Researcher: What is the target, and where does the binder sit?

Modeller: It is TssJ, a type VI secretion system lipoprotein from Zooshikellaceae. The site combines an aromatic helical patch, neighbouring strands and loops rich in charged residues.

Researcher: The target sequence is MNKWLARWQYNLLFGLLCCVAIMTTGCFKSETKLDLAVEVAPDANPDHSGRPSPVVVKLYELTSPVVFENADFFALYSDPVKVLGASLLGQEEHEFVPGTKSELNLLLNPSTQFVAFLAAYRDIENANWRLVVKVEPLSSNELGLRINRLSLSKQ

The starting minibinder, our first template, is ETIAEKYLKLFEEKAREEDPELADKGVERFNELRDKAENGEILDVDAAYEELDELEENASPEIRMLLGSAFSMLFWDYDEPLASQ

This is the structural model for those sequences.
């Protein structure tokens, strides 16, 4: 008597467990996420008079960093699609104010392998205006970006 | 071509989509100041920045950055020449 009832309960429990496993497999659809913390130096992006200025930063989603790392600033800023070609999966633009901190929660293309930053410094010839960071596809990524006076750095 | 002129080209390219009148005025004013500097005139930088603020009053952040960078680099080129070696 109890053997028959135990088999029924086991079959129901096994069926429920399979349903949960199927649901969790389908619900665990991976996304590529970037939690970006941005800190801007109080003296960032000086003008001719030495006054700090807002910094426009372009973010490019890439499959390969090589073209970006070797590109001319003005060519890249003007036409990133032409310059980066098939390596470019997405792009976005942000403005940051000197002396501020920001947090961005970005959803990237699932295939993105690198995030490339371009900062449009006024004194571009004396700036270290590019930074490339590897990201893990189909994962949550955390990154600190520091916008210094004339450089970008990873925090 | 100077860094200032490269920024001016970017400004014109981007501004023409949003505000063609601003693109024309910004380029015209830049060229006026550059011509004055090339002729040996001392630029009134403070007055130029005041005009820039008026021109850009309703411009997008990107457009303001591009034109401001063009002007800043122009003033850098003529206000204080690099020290000679």
């Amino acid at each position: 008597m109890n053997k028959w009832l135990a088999r029924w309960q086991y079959n129901l429990l096994f069926g429920l467990l399979c349903c949960v496993a199927i649901m969790t497999t389908g619900c665990f659809k991976s996304e590529t996420k970037l939690d970006l913390a941005v800190e801007v130096a109080p003296d960032a992006n000086p003008d001719h008079s030495g006054r700090p200025s807002p910094v426009v930063v372009k973010l490019y989603e890439l499959t390969s960093p090589v073209v970006f790392e070797n590109a001319d600033f003005f060519a890249l800023y003007s036409d990133p699609v032409k310059v980066l070609g098939a390596s470019l999966l997405g792009q976005e633009e942000h403005e940051f104010v000197p002396g501020t901190k920001s947090e961005l929660n970005l959803l990237l293309n699932p295939s993105t392998q690198f995030v490339a930053f371009l900062a449009a410094y006024r004194d571009i010839e004396n700036a270290n205006w590019r930074l490339v960071v590897k990201v893990e596809p189909l994962s949550s990524n955390e990154l600190g970006l520091r916008i210094n006076r004339l450089s970008l750095s990873k925090q | 071509e100077t860094i200032a002129e490269k920024y001016l080209k970017l400004f014109e390219e981007k501004a023409r989509e949003e505000d063609p009148e601003l693109a024309d005025k910004g380029v015209e004013r830049f060229n006026e100041l550059r011509d004055k500097a090339e002729n040996g005139e001392i630029l009134d930088v403070d007055a130029a920045y005041e005009e820039l603020d008026e021109l850009e009053e309703n411009a997008s952040p990107e457009i303001r950055m591009l034109l401001g960078s063009a002007f800043s680099m122009l003033f850098w080129d003529y206000d204080e020449p690099l020290a000679s070696q």

What kind of evidence do we have?

Modeller: Every structure and outcome here is a computed prediction, with no laboratory measurement behind it.

Researcher: What does Y7N do in the binder's first helix?

Modeller: The variant scores far below the template. Y7 lies against target F73, F74, R122 and I124 and hydrogen-bonds to the Y121 backbone. With asparagine, the model cannot place the binder reliably, perhaps because a small polar group suits this greasy patch poorly.

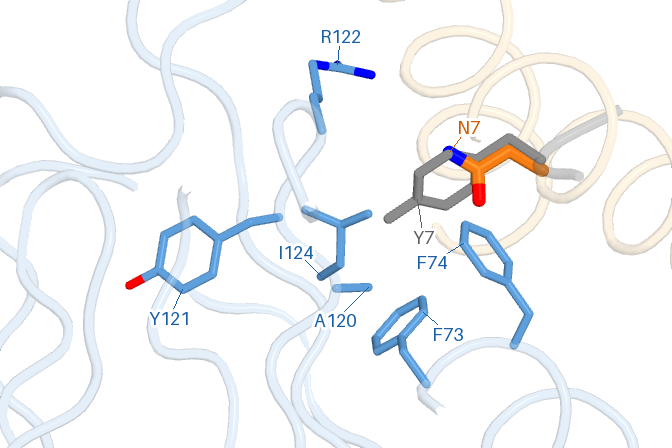
Y7N overlaid on the earlier pose near target F73, F74 and I124, with the old side chain gray, the new orange and target residues blue. Only one of the repeated predictions is pictured each time, with dashes for its possible hydrogen bonds; the text follows the consensus of the predictions, so the two can differ.

Researcher: And E62D, in helix 4?

Modeller: It is superior by the score and becomes the template. Aspartate keeps the salt bridge to target K58 and the hydrogen bond to Y77. It remains near the negative E93 but stops pressing against it, while binder R64 gains a salt bridge to target E95. Either change might explain the gain.

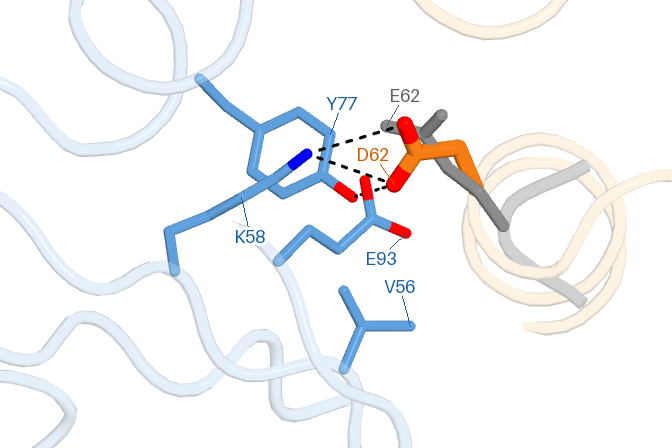
E62D beside target K58, Y77 and E93.

Researcher: What about K6I and E13A in helix 1, with Y49F in helix 3?

Modeller: Predicted binding is much weaker. I6 still touches target F74, but A13 cannot hydrogen-bond to target S78, and F49 leaves target R51, only grazing D47. Binder L10 also loses target Y77 and S78. No substitution can be singled out.

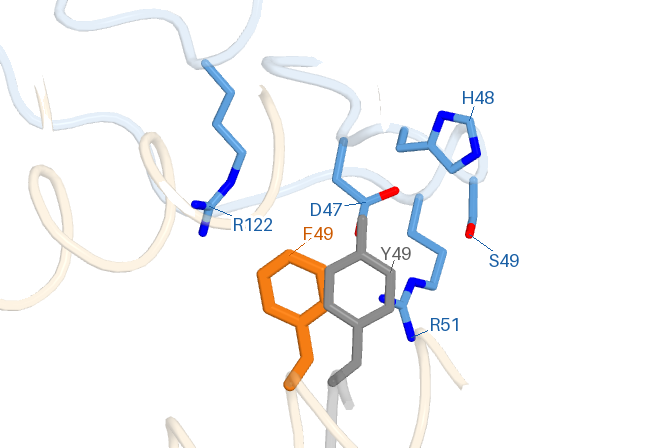
Y49F near target D47, H48 and R51.

Researcher: How do L10K, K14R and S69T fare, across helices 1 and 4?

Modeller: This variant is far less likely to bind, by the model, and has no dependable pose. In the template, L10 rests on target Y77 and S78, K14 bonds to the S78 backbone, and S69 to target R122. Burying a charge at position 10 may be costly, though it is not tested alone.

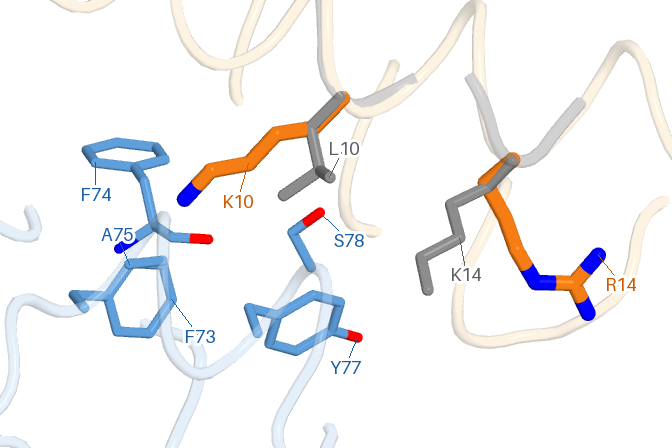
L10K and K14R overlaid on the earlier pose near target F74, Y77 and S78.

Researcher: Next, E13K with V45P in helix 3 and F75A in helix 4?

Modeller: The score is about level, so the template stays. Lysine preserves the hydrogen bond to target S78 despite the reversed charge. P45 largely withdraws from target H48, but A75 still reaches it, and binder D46 gains bonds to target H48 and R51, possibly compensating.

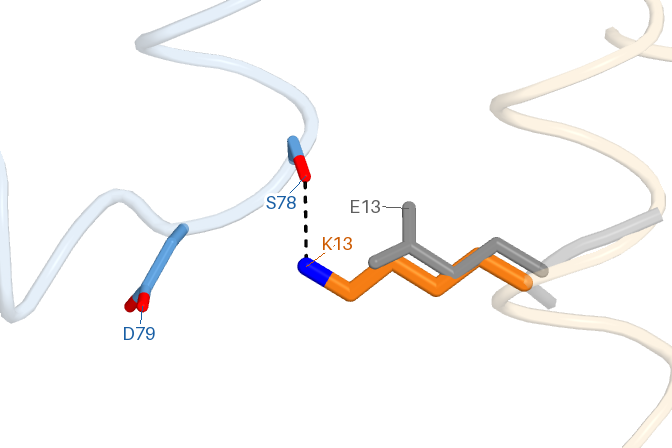
E13K beside target S78 and D79.

Researcher: What happens with L10I, plus S69A and M73N in helix 4?

Modeller: The variant scores above the template and replaces it. I10 trades target Y77 for F74 while keeping S78. A69 gives up a hydrogen bond to target R122 but stays against it, and N73 bonds to the R122 backbone, where methionine made only glancing contact. The gain belongs to the set.

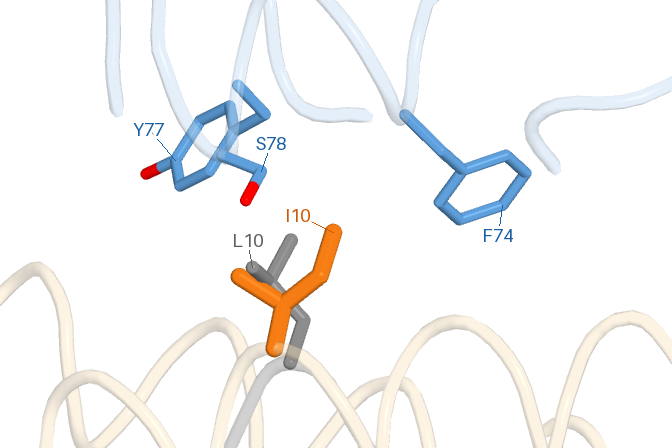
L10I among target F74, Y77 and S78.

Researcher: And D79T, E80R and S84N, in the binder's tail?

Modeller: They leave the score essentially unchanged and are not kept. T79 hydrogen-bonds to target H48, which aspartate simply touched, and R80 adds a salt bridge to target D123. Position 84 stays unengaged. Exposed polar contacts may be worth little because water competes for them.

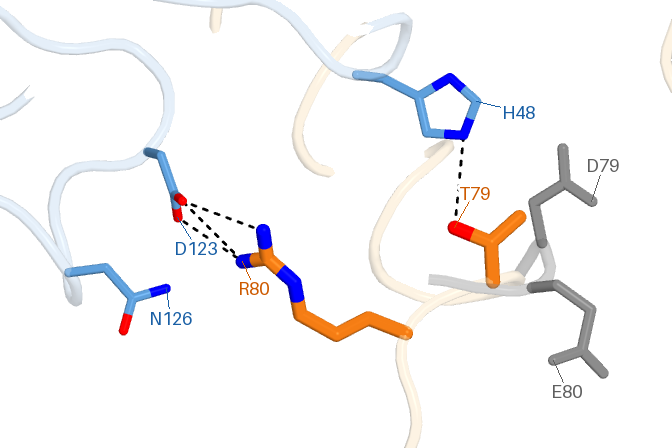
D79T and E80R near target H48 and D123.

Researcher: What of D62A and S72N in helix 4, with S84A?

Modeller: It is roughly a tie, and the template stands. A62 forfeits the bonds to target K58 and Y77, but also removes the repulsion with E93. Serine 72 only touched target R122, whereas asparagine hydrogen-bonds to it and to the H48 backbone. Position 84 still makes no lasting contact. Gains and losses may cancel.

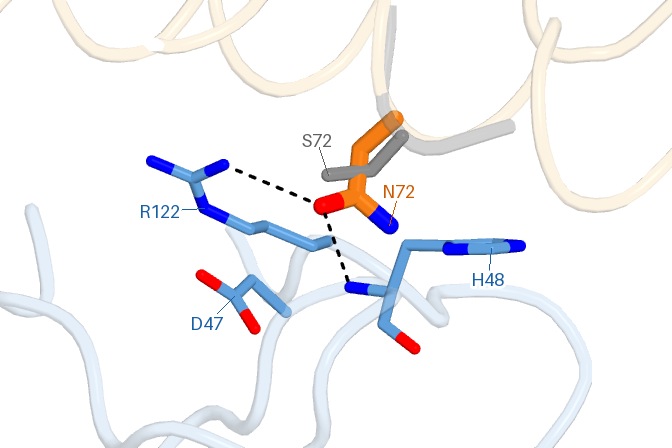
S72N beside target D47, H48 and R122.

Researcher: What does K6F do alone?

Modeller: It is far inferior by the score. Phenylalanine contacts target F74 as lysine did, but binder I10 loses target F74 and S78, and binder Y7 loses target I124. The ring may unsettle its neighbours, and K6I also accompanied lost contacts at positions 7 and 10.

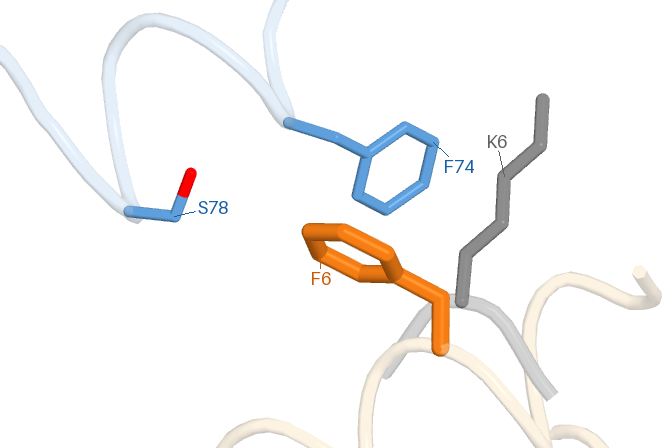
K6F near target F74 and S78.

Researcher: How about I3T and Y7F in helix 1, with S72D?

Modeller: This variant is predicted to bind more tightly and becomes the template. T3 leaves target F74 and hydrogen-bonds to E125. F7 loses the bond to the target Y121 backbone but still covers F73, F74 and I124, suggesting the ring matters more than the hydroxyl. D72 forms a salt bridge with target R122 and bonds to the H48 backbone, despite the like charge of D47 nearby. Their separate shares are unknown.

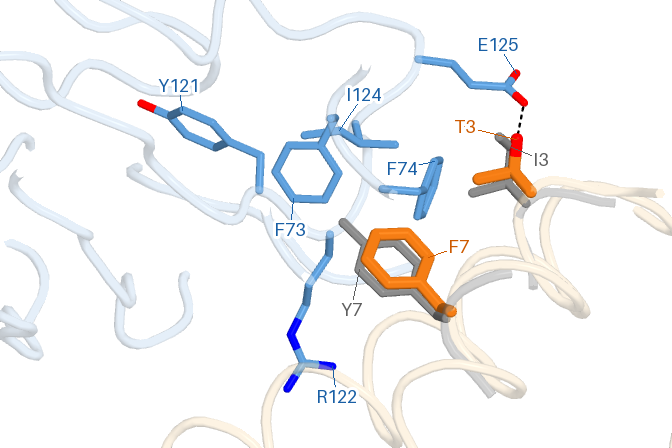
Y7F and I3T near target F73, F74, I124 and E125.

Researcher: What about I10Q, with L66I and D72Y in helix 4?

Modeller: The score falls far below the template's. Q10 exchanges nonpolar contact with target F74 for a backbone hydrogen bond, while I66 stays on target Y77. Y72 spreads over the target loops but loses aspartate's bonds to R122 and H48, and binder W76 loses target D47 and R122. Several losses could contribute.

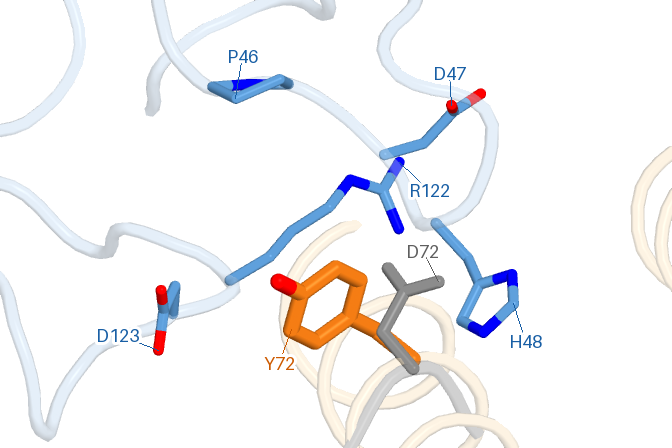
D72Y among target D47, H48, R122 and D123.

Researcher: And F7P by itself?

Modeller: By the model, it is less likely to bind. Proline keeps target F74 but loses F73 and I124, and it can distort a helix. As with asparagine, the missing aromatic ring is a plausible cause.

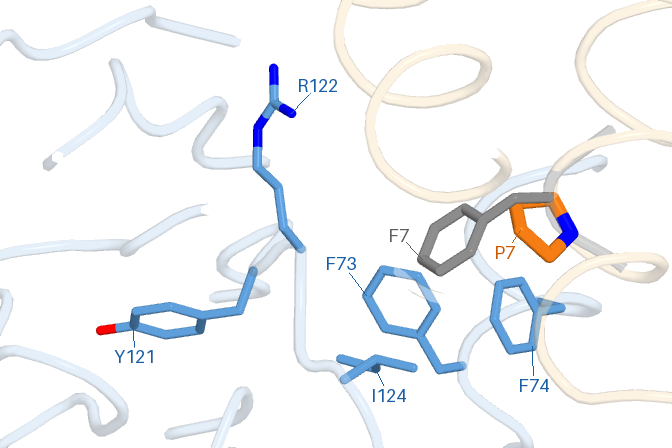
F7P near target F73, F74 and I124.

Researcher: How does Y49F fare with N73R and F75W?

Modeller: The combination is inferior by the score. F49 touches target H48 but lacks tyrosine's bond to its backbone and contacts with D47 and R51. R73 swaps the target R122 backbone bond for salt bridges to D123 and E125. W75 stays on target H48, while binder D79 lets go. The new bridges apparently do not offset the losses.

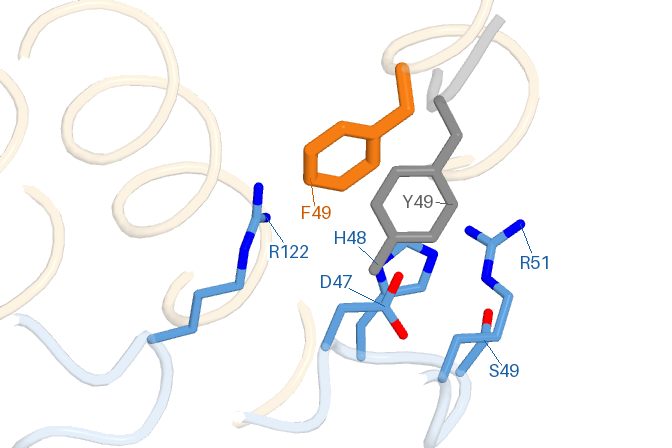
Y49F beside target D47, H48 and R51.

Researcher: What about E13S, D72N and F75D?

Modeller: The variant is predicted to bind far more weakly. S13 loses target S78, and D75 loses target H48. N72 keeps hydrogen bonds to the target loops but cannot form the R122 salt bridge. Asparagine appeared there earlier in a tie, so the other substitutions may matter more.

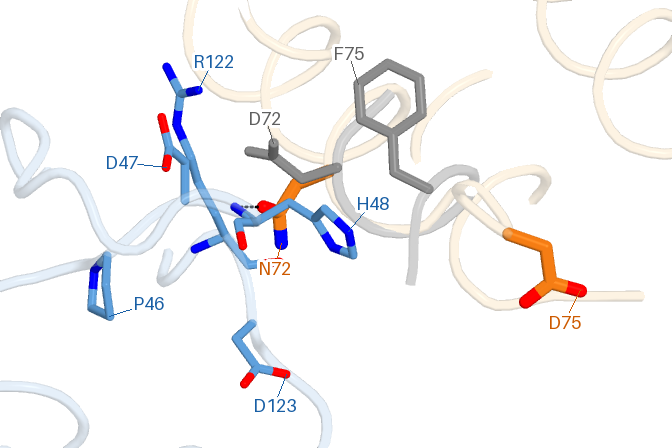
D72N and F75D near target D47, H48 and R122.

Researcher: And Y49K, A69K and F75V?

Modeller: They score well below the template, a large drop. K49 loses tyrosine's hold on target D47, H48 and R51, while V75 retains H48. K69 stays against target R122 and adds a bond to the A120 backbone, but its positive charge may be unwelcome beside arginine. The causes cannot be separated.

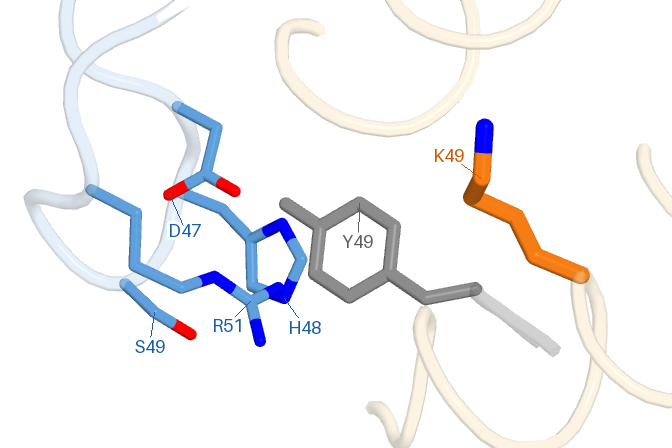
Y49K near target D47, H48 and R51.

Researcher: What do T3H, D62N and F75Y give?

Modeller: A variant less likely to bind, by the model. H3 touches target F74, I124 and E125 but loses threonine's hydrogen bond. N62 keeps its bond to target Y77 without the K58 salt bridge, and Y75 stays on target H48. An earlier tie also lacked that bridge, so its loss is an uncertain explanation.

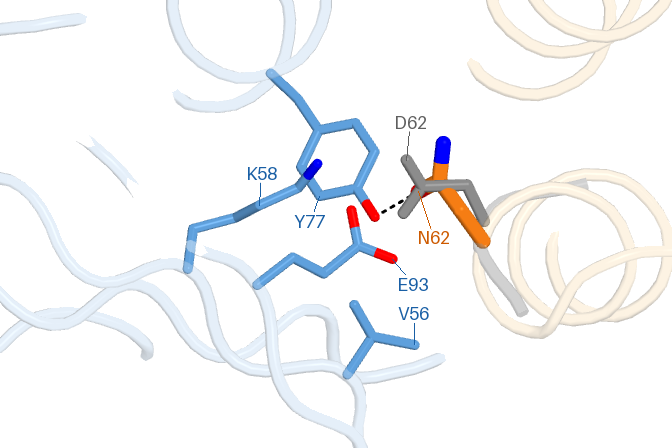
D62N beside target K58, Y77 and E93.

Researcher: Which design is best overall?

Modeller: The one carrying I3T, Y7F, L10I, E62D, S69A, S72D and M73N, which scores far above the start and has a confidently predicted interface. Its sequence is ETTAEKFLKIFEEKAREEDPELADKGVERFNELRDKAENGEILDVDAAYEELDELEENASPDIRMLLGAAFDNLFWDYDEPLASQ

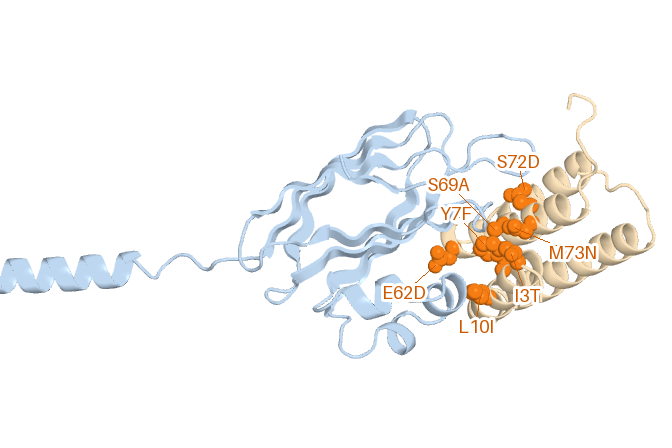
The final complex, with the target pale blue, the binder pale orange and side chains that differ from the start as orange spheres.

Researcher: What does this target want from a binder?

Modeller: The predictions favor an aromatic ring at binder position 7 and a nonpolar residue at 10, covering the target's F73, F74 and I124, with binder M65 and L66 against target Y77. Around these, they favor a short acid at 62 facing target K58, and binder R64 paired with target E95. At the target loops, the best design has hydrogen-bonding residues at 3, 49 and 73, a small one at 69, an acid at 72 and rings at 75 and 76, though this evidence comes from combined substitutions.

They disfavor removing the ring at 7 or replacing K6 with phenylalanine. More tentatively, they argue against polar residues at 10, short side chains at 13 and losing tyrosine at 49.